# Mutating a minibinder against a response regulatory domain

The target is a response regulatory domain-containing protein from Alphaproteobacteria.

Target sequence: MSADPSPGAERRILVVEDEYLIAEYITVTLEDLGYVVVGPAPTVPAAIATIASERMDAVLLDANLAGTSSAPIAAELADRGIPFVVVTGYGTLDLATDALQSAPRINKPFTPADIAAILAKLLTP

Starting binder: QSSNFDFEKGIRLAFSPKYIKKAQEILLKLLAGEKVEPESEEEELIIDFAQYLVEKIRERKRKKQQ

Folding the sequences together gives this model.
């Protein structure tokens, strides 16, 4: 691109989401916005493995993965200094740890504009 | 705004606990080339959203085949 591709133009975003349809929607939306998608990772172990083996600039982290808290993932991201947005369920807020409570949040259902805005805020110093 | 409203309603339905599993089933059937007939107005909106995703998924795969 002729414009200086700010870090966001090639930014790598991990998607942690257990529902395939939602993961695909997020993936499509992120790629349309110019991000590179890492994952999606549908479980806590898969997310931890991906965080350990792949480079990423930010994470969209579902608070609950098929009934399992994503708190261990949030803790790992915090330890590594990787910023993340907590994605909460439809009409429900399920935040169990300090790492989840302190992170920016976006509620399902969300629009492409919601994703764009929260990531722009997250990735801007 | 009114067509944006119908699309947004489809997303809300598809993401909801009541419909998420049905919506995922619909998406997978459409990706496999099966036809899906709505049984309700809610399903019609969900199918519209799923068709959108099918088009985007296929477009993404074509671009990655460079």
């Amino acid at each position: 691109m002729s414009a200086d591709p700010s870090p966001g133009a090639e930014r790598r975003i991990l998607v942690v989401e257990d529902e395939y349809l939602i993961a695909e929607y997020i993936t499509v939306t992120l790629e349309d916005l110019g991000y590179v998608v890492v994952g999606p990772a549908p479980t806590v172990p898969a997310a931890i493995a991906t965080i350990a083996s792949e480079r990423m600039d930010a994470v969209l982290l579902d608070a609950n993965l098929a009934g399992t808290s994503s708190a261990p993932i949030a803790a790992e991201l915090a330890d590594r200094g990787i910023p993340f947005v907590v994605v909460t369920g439809y009409g429900t807020l399920d935040l169990a740890t300090d790492a989840l409570q302190s992170a920016p949040r976006i509620n399902k259902p969300f629009t492409p504009a919601d994703i764009a805005a929260i990531l722009a805020k997250l990735l801007t110093p | 705004q009114s067509s944006n409203f119908d699309f947004e309603k489809g997303i809300r339905l598809a993401f909801s606990p009541k419909y998420i599993k049905k919506a995922q089933e619909i998406l997978l059937k459409l990706l496999a080339g099966e036809k899906v007939e709505p049984e309700s107005e809610e399903e019609e909106l969900i199918i519209d959203f799923a068709q959108y995703l099918v088009e985007k998924i296929r477009e993404r795969k074509r671009k990655k085949q460079q």

The structures and binding effects described here are a model's predictions, presumably sensible estimates, and none has been measured.

## The helices facing target Y20, L21 and Y25

Binder L31, in helix 2, only grazes target Y20. What does L31→I do to the starting design, our first incumbent?

By the score, the two are about level, and the incumbent stays. Isoleucine grazes Y20 just as leucine does, so rearranging the same atoms probably matters little this far out on the rim.

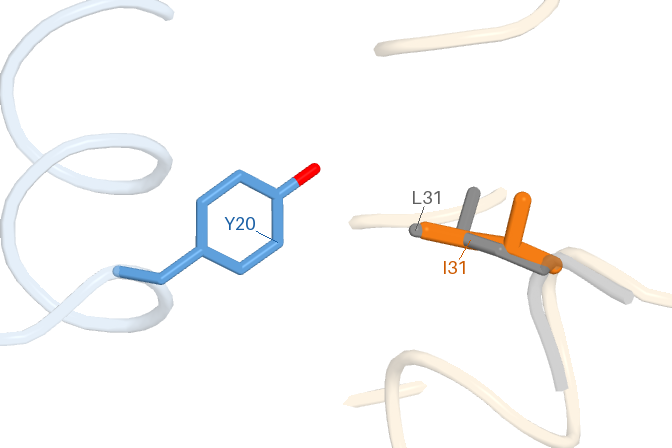
L31→I beside target Y20, with the old side chain in gray, the new one in orange and target residues in blue, as in every close-up. Here and below, any dashes link polar atoms that lie close in one sampled model; the text follows the consensus of the predictions, so the two can differ.

Binder F15, in helix 1, nestles among target L21, I22, Y25, K108, P109 and F110. Binder I20, in helix 2, touches target E19, L21 and I22. In helix 3, I57 meets target E24, while K64 has no lasting partner. How do F15→Y, I20→Y, I57→K and K64→N fare together?

The variant is inferior by the score and is dropped. The model cannot place it reliably, so its contacts are unknown. A hydroxyl in the largely nonpolar pocket around F15, or a bulky ring at position 20, could be responsible.

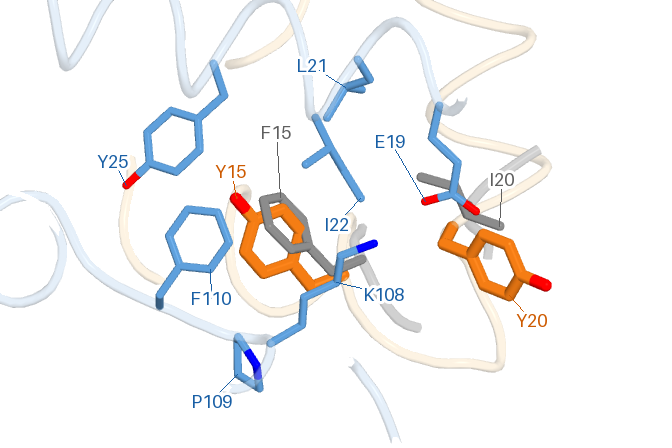
F15→Y and I20→Y among target E19, L21, I22, Y25, K108, P109 and F110.

Binder I11, in helix 1, rests on target Y25, and F49, in helix 3, lies against target L21 and Y25. What follows from I11→L and F49→E, with F15→L in the pocket?

This combination is inferior by the score. L11 reaches target Y25 and P112, but E49 hardly meets Y25. L15 touches Y25 and P109 and forms a backbone hydrogen bond with target Y90, yet loses L21, I22, K108 and F110. Removing both aromatic rings probably leaves this hydrophobic surface poorly covered.

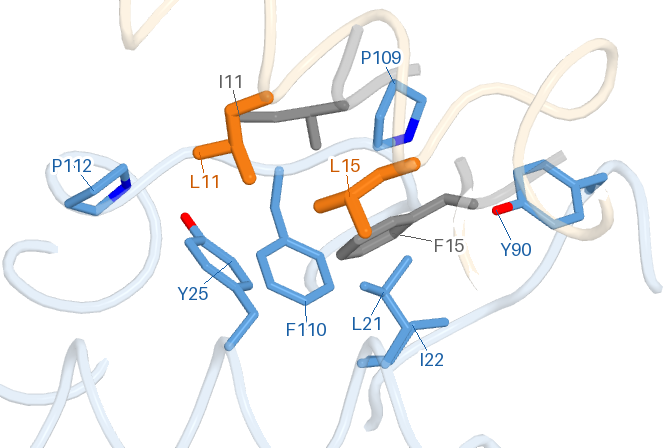
F15→L and I11→L with target L21, I22, Y25, Y90, P109, F110 and P112.

Binder Q24, in helix 2, hydrogen-bonds to target E19 and to the backbone of target Y20 and L21. Nearby, binder L28 leans on Y20, and A14, in helix 1, skims L21. What happens with A14→D, Q24→V and L28→W, plus I57→V opposite target E24?

The score finds the variant far inferior, and no dependable binding arrangement emerges. An aspartate beside the nonpolar L21 may be costly, and valine cannot make the side-chain hydrogen bonds of glutamine, but no mutation is isolated here.

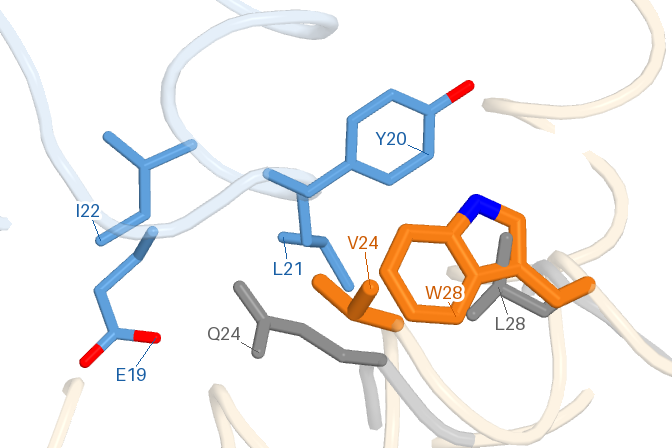
Q24→V and L28→W, overlaid on the incumbent's pose, near target E19, Y20, L21 and I22.

Binder I11 and L53, the latter in helix 3, both press on target Y25. What is the effect of I11→K and L53→P, together with F15→M in the pocket and K64→R at a position without a steady contact?

The result is far inferior by the score, with the binder's position uncertain. Proline lacks the backbone NH that a helix needs and may distort helix 3. Adding a charge near Y25 and removing the ring at position 15 could compound that.

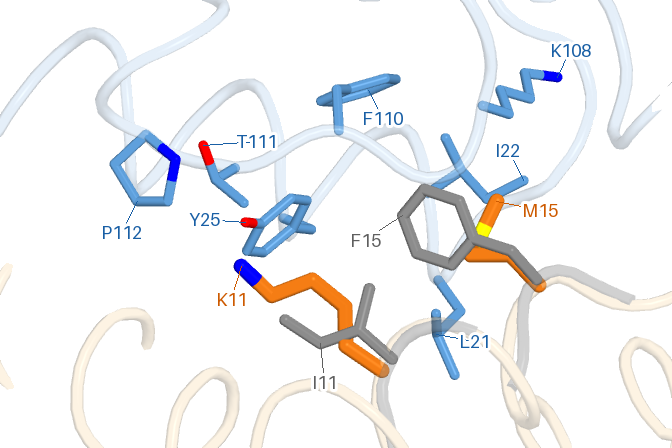
F15→M and I11→K, overlaid on the incumbent's pose, with target L21, I22, Y25, K108, F110, T111 and P112.

## Helix 2 and the target's E19 to I22 stretch

Binder A23, in helix 2, makes only glancing contact with target L21. How does A23→L compare?

On its own, this mutation makes the design far inferior by the score, and the model finds no trustworthy placement. A light contact need not mean spare room: leucine may crowd either target L21 or the binder's own helices.

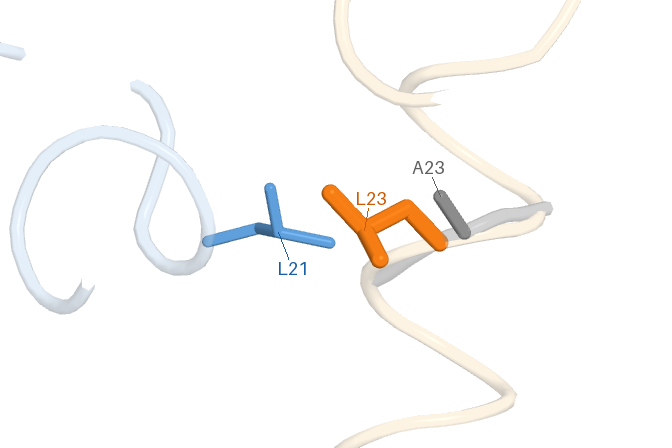
A23→L, overlaid on the incumbent's pose, beside target L21.

Binder I20 lies against target E19, L21 and I22. What comes of I20→E?

The mutant is inferior by the score. Its glutamate sits close to target E19, and the nonpolar packing is gone. Binder Q24 also loses its hydrogen bond to the backbone of target L21, and binder K56 its salt bridge with target D32. Charge repulsion and lost packing probably both contribute.

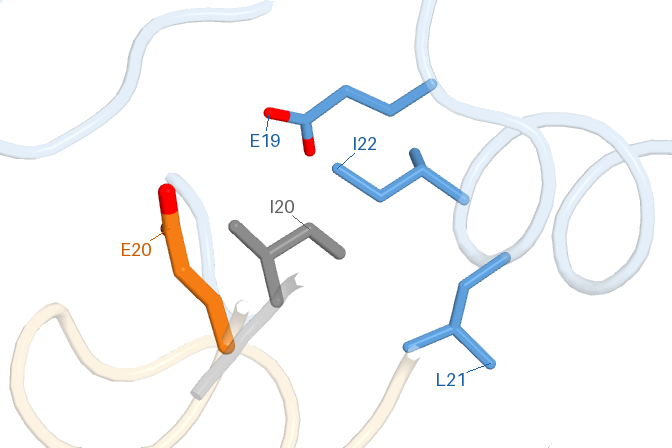
I20→E with target E19, L21 and I22.

That same K56, in helix 3, also rests on target V28. Where does K56→L lead when joined by I11→V at target Y25, A23→F at target L21 and L28→M at target Y20?

It leads to a design far inferior by the score, without a reliable predicted complex. Phenylalanine enlarges position 23, as leucine did, and that alone might suffice. Leucine at 56 also has no charge to offer D32.

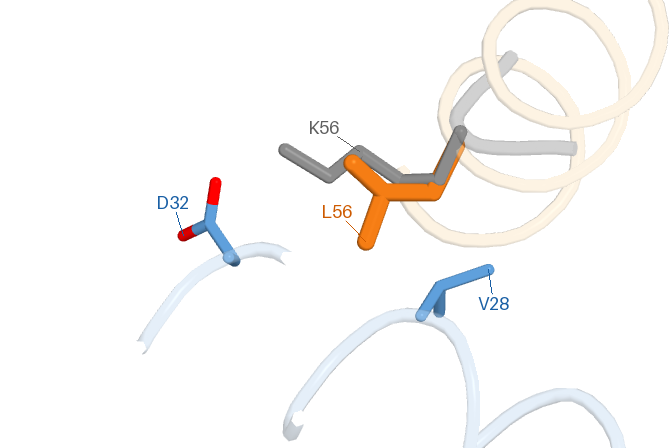
K56→L near target V28 and D32.

## Target Y25 and the acidic residues along its helix

Binder L53 sits against target Y25. What does the more flexible side chain of L53→M change?

The score is essentially unchanged, so the incumbent remains. M53 keeps Y25 and adds target E24, and binder R60 gains target V28, while binder I57 loses E24. Contacts seem to be redistributed with little net effect.

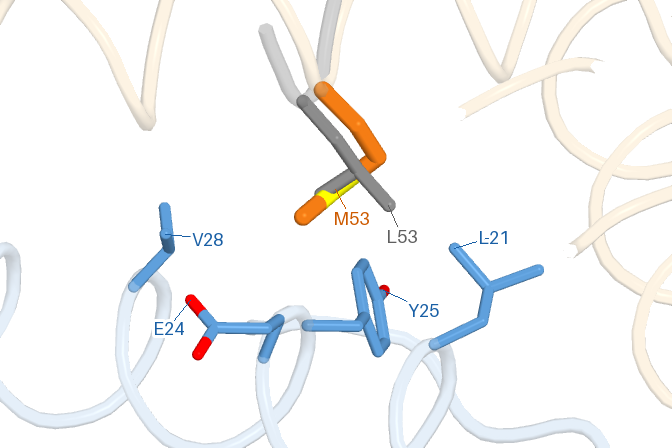
L53→M with target L21, E24, Y25 and V28.

Binder I11 also contacts target Y25. How does I11→L fare by itself?

This design is superior by the score and becomes the incumbent. L11 still rests on Y25; elsewhere binder R60 gains target V28 and binder I20 loses target E19. These shifts do not explain the gain, though leucine's greater preference for helices may help. The earlier setback that included I11→L therefore probably came from F15→L, F49→E or both.

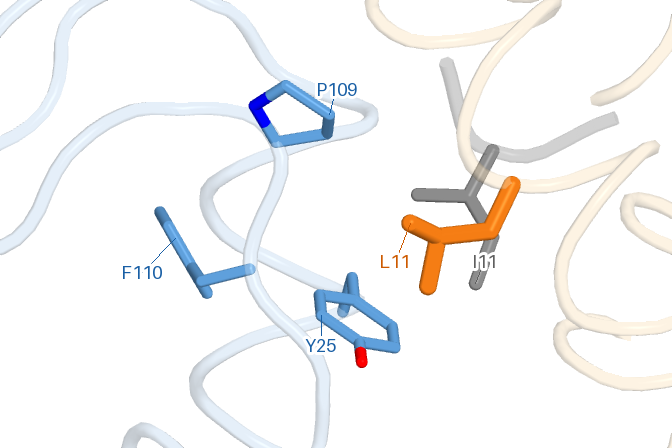
I11→L with target Y25, P109 and F110.

Binder R60, in helix 3, forms salt bridges with target E24 and E31 and touches target V28. What does R60→K do?

The variant roughly ties with the incumbent by the score and is not kept. K60 retains the E24 salt bridge and lies against E31, but loses the E31 bridge and the V28 contact. A positive charge near this acidic patch may matter more than its exact pairings.

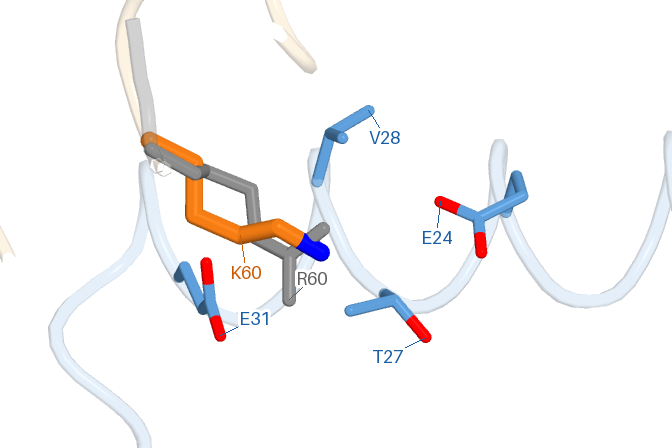
R60→K with target E24, T27, V28 and E31.

## Helix 1 and the surroundings of binder position 24

In helix 1, binder L11 touches target Y25 and R12 touches target P109. Binder Q24 hydrogen-bonds around target E19, and K56 pairs with target D32. How do L11→S, R12→E, Q24→E and K56→R perform?

Together they are far inferior by the score. S11 has no stable contact, E24 puts negative charge beside target E19, and binder F15 loses target K108. E12 keeps P109 and adds a backbone hydrogen bond with target Y90, while R56 preserves the lysine's contacts. The likeliest causes are lost packing at 11 and repulsion at 24.

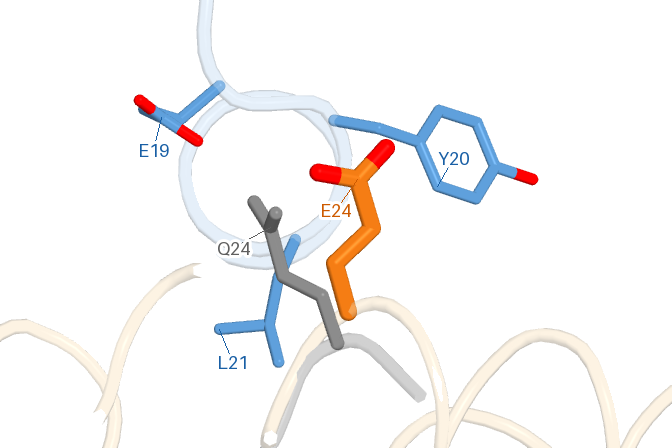
Q24→E with target E19, Y20 and L21.

Binder S16, in the loop after helix 1, brushes target Y90, and F49 lies on target Y25. What happens when S16→L and F49→N accompany Q24→V at the hydrogen-bonding site?

By the score this variant is far inferior, and its placement is unresolved. Asparagine removes an aromatic partner of Y25, and leucine may disturb the loop. Valine at 24 has now appeared in two poor variants, though never alone.

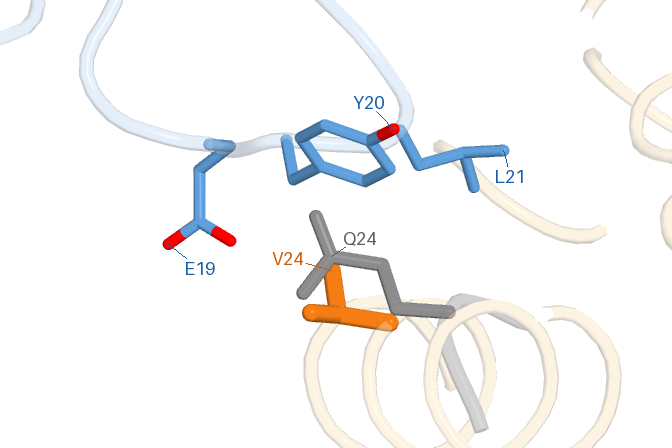
Q24→V near target E19, Y20 and L21.

Binder L27, in helix 2, covers target Y20 and L21. What results from L27→I, with F15→E in the pocket and Q24→R beside target E19?

A far inferior design results, by the score, and the model cannot settle on a complex. Burying a carboxylate among target L21, I22 and F110 is the strongest suspect. Any attraction between the arginine and E19 cannot be judged here.

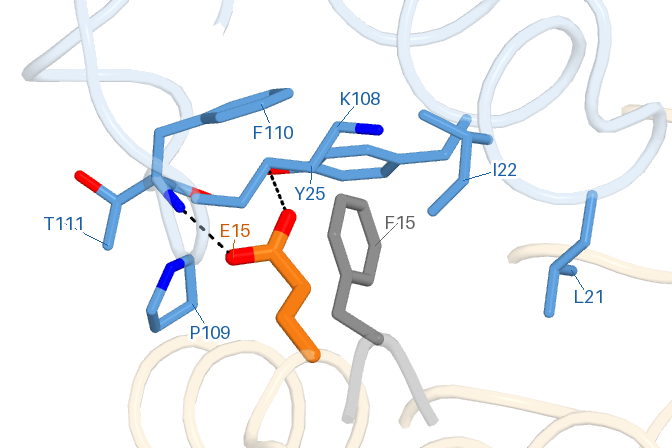
F15→E among target L21, I22, Y25, K108, P109, F110 and T111.

Binder S3, near the N-terminus, has no steady partner. R12 touches target P109, L28 touches target Y20, and R60 bridges to target E24 and E31. How do S3→P, R12→A, L28→K and R60→K compare with the incumbent?

They are superior by the score, and all four carry forward. P3 stays clear of the target, A12 keeps P109, and K28 still lies on Y20, presumably through its hydrocarbon stem. K60 now bridges to target D32 and touches E31. Binder A14 packs against target L21, and binder I20 regains target E19. Since R60→K alone changed little, the gain probably involves the other mutations, individually or in combination.

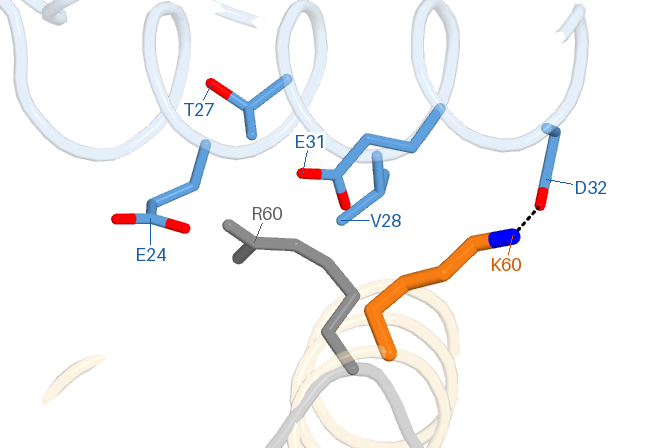
R60→K with target E24, T27, V28, E31 and D32.

Binder L11 now touches target Y25 and T111, and F15 still occupies its pocket. A23 and L31 lightly meet target L21 and Y20, respectively. What do L11→W, F15→W, A23→I and L31→H produce?

The variant proves far inferior by the score, with no credible docked arrangement. Neighbouring tryptophans may overfill the space around Y25, and position 23 is again enlarged. Either could be enough.

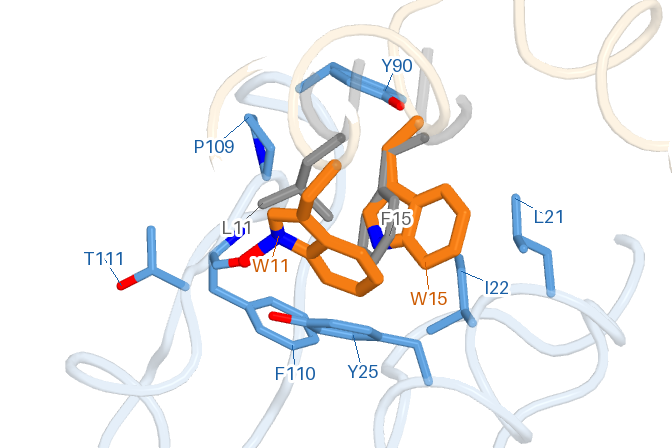
F15→W and L11→W with target L21, I22, Y25, Y90, P109, F110 and T111.

Binder Q24 retains its hydrogen bonds to target E19, Y20 and L21, while Y52 and E55, in helix 3, have no consistent target contact. What is the outcome of Q24→T, Y52→W and E55→D?

This design is superior by the score and replaces the incumbent. T24 gives up the hydrogen bonds and simply rests on Y20, W52 reaches target Y25, and D55 stays out of contact. Binder L53 trades target L21 for target E24 and V28. The new aromatic contact may drive the gain, though no trial isolates it. The glutamine's hydrogen bonds are evidently dispensable in this setting, so their loss need not explain the earlier poor variants.

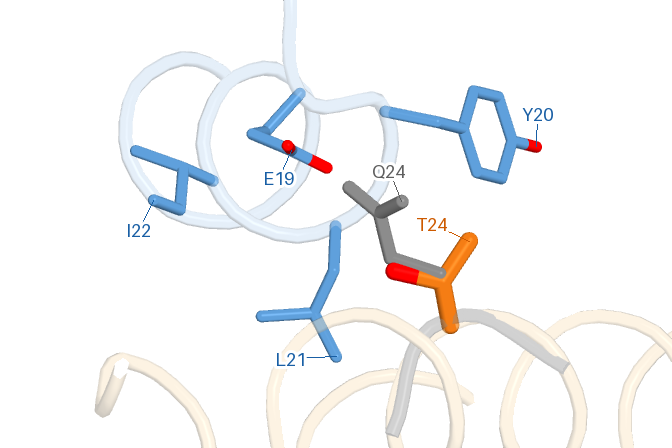
Q24→T with target E19, Y20, L21 and I22.

## What the predictions favor

The best design overall carries S3→P, I11→L, R12→A, Q24→T, L28→K, Y52→W, E55→D and R60→K. It is far superior to the start by the score, and its interface is predicted with confidence.

Final binder: QSPNFDFEKGLALAFSPKYIKKATEILKKLLAGEKVEPESEEEELIIDFAQWLVDKIREKKRKKQQ

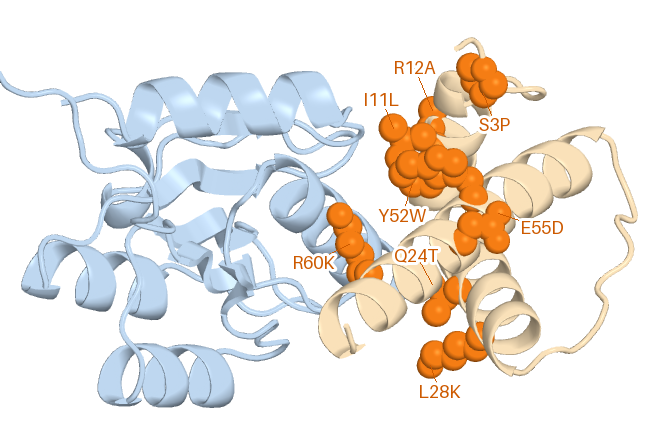
The whole final complex, with the target in pale blue, the binder in pale orange and side chains that differ from the start as orange spheres.

The predictions favor a hydrophobic centre built on binder F15, set among target L21, I22, Y25, K108, P109 and F110. Every variant replacing it is inferior, although each carries other mutations. Around target Y25 they favor nonpolar and aromatic side chains: leucine at binder position 11, phenylalanine at 49, tryptophan at 52, and leucine or methionine at 53.

Along helix 2, they favor nonpolar I20 and L27 against target L21 and a small residue at 23. Threonine at 24 and lysine at 28 both fit against target Y20. On helix 3, positive side chains suit the acidic edge: binder K56 and K60 pair with target D32, and K64 with target E31.

The clearest things to avoid, each supported by a single mutation, are bulk at binder position 23 and an acid at 20, beside target E19. Combined mutations also argue against an acid at 24, charged or small polar residues in the hydrophobic centre, and proline within helix 3.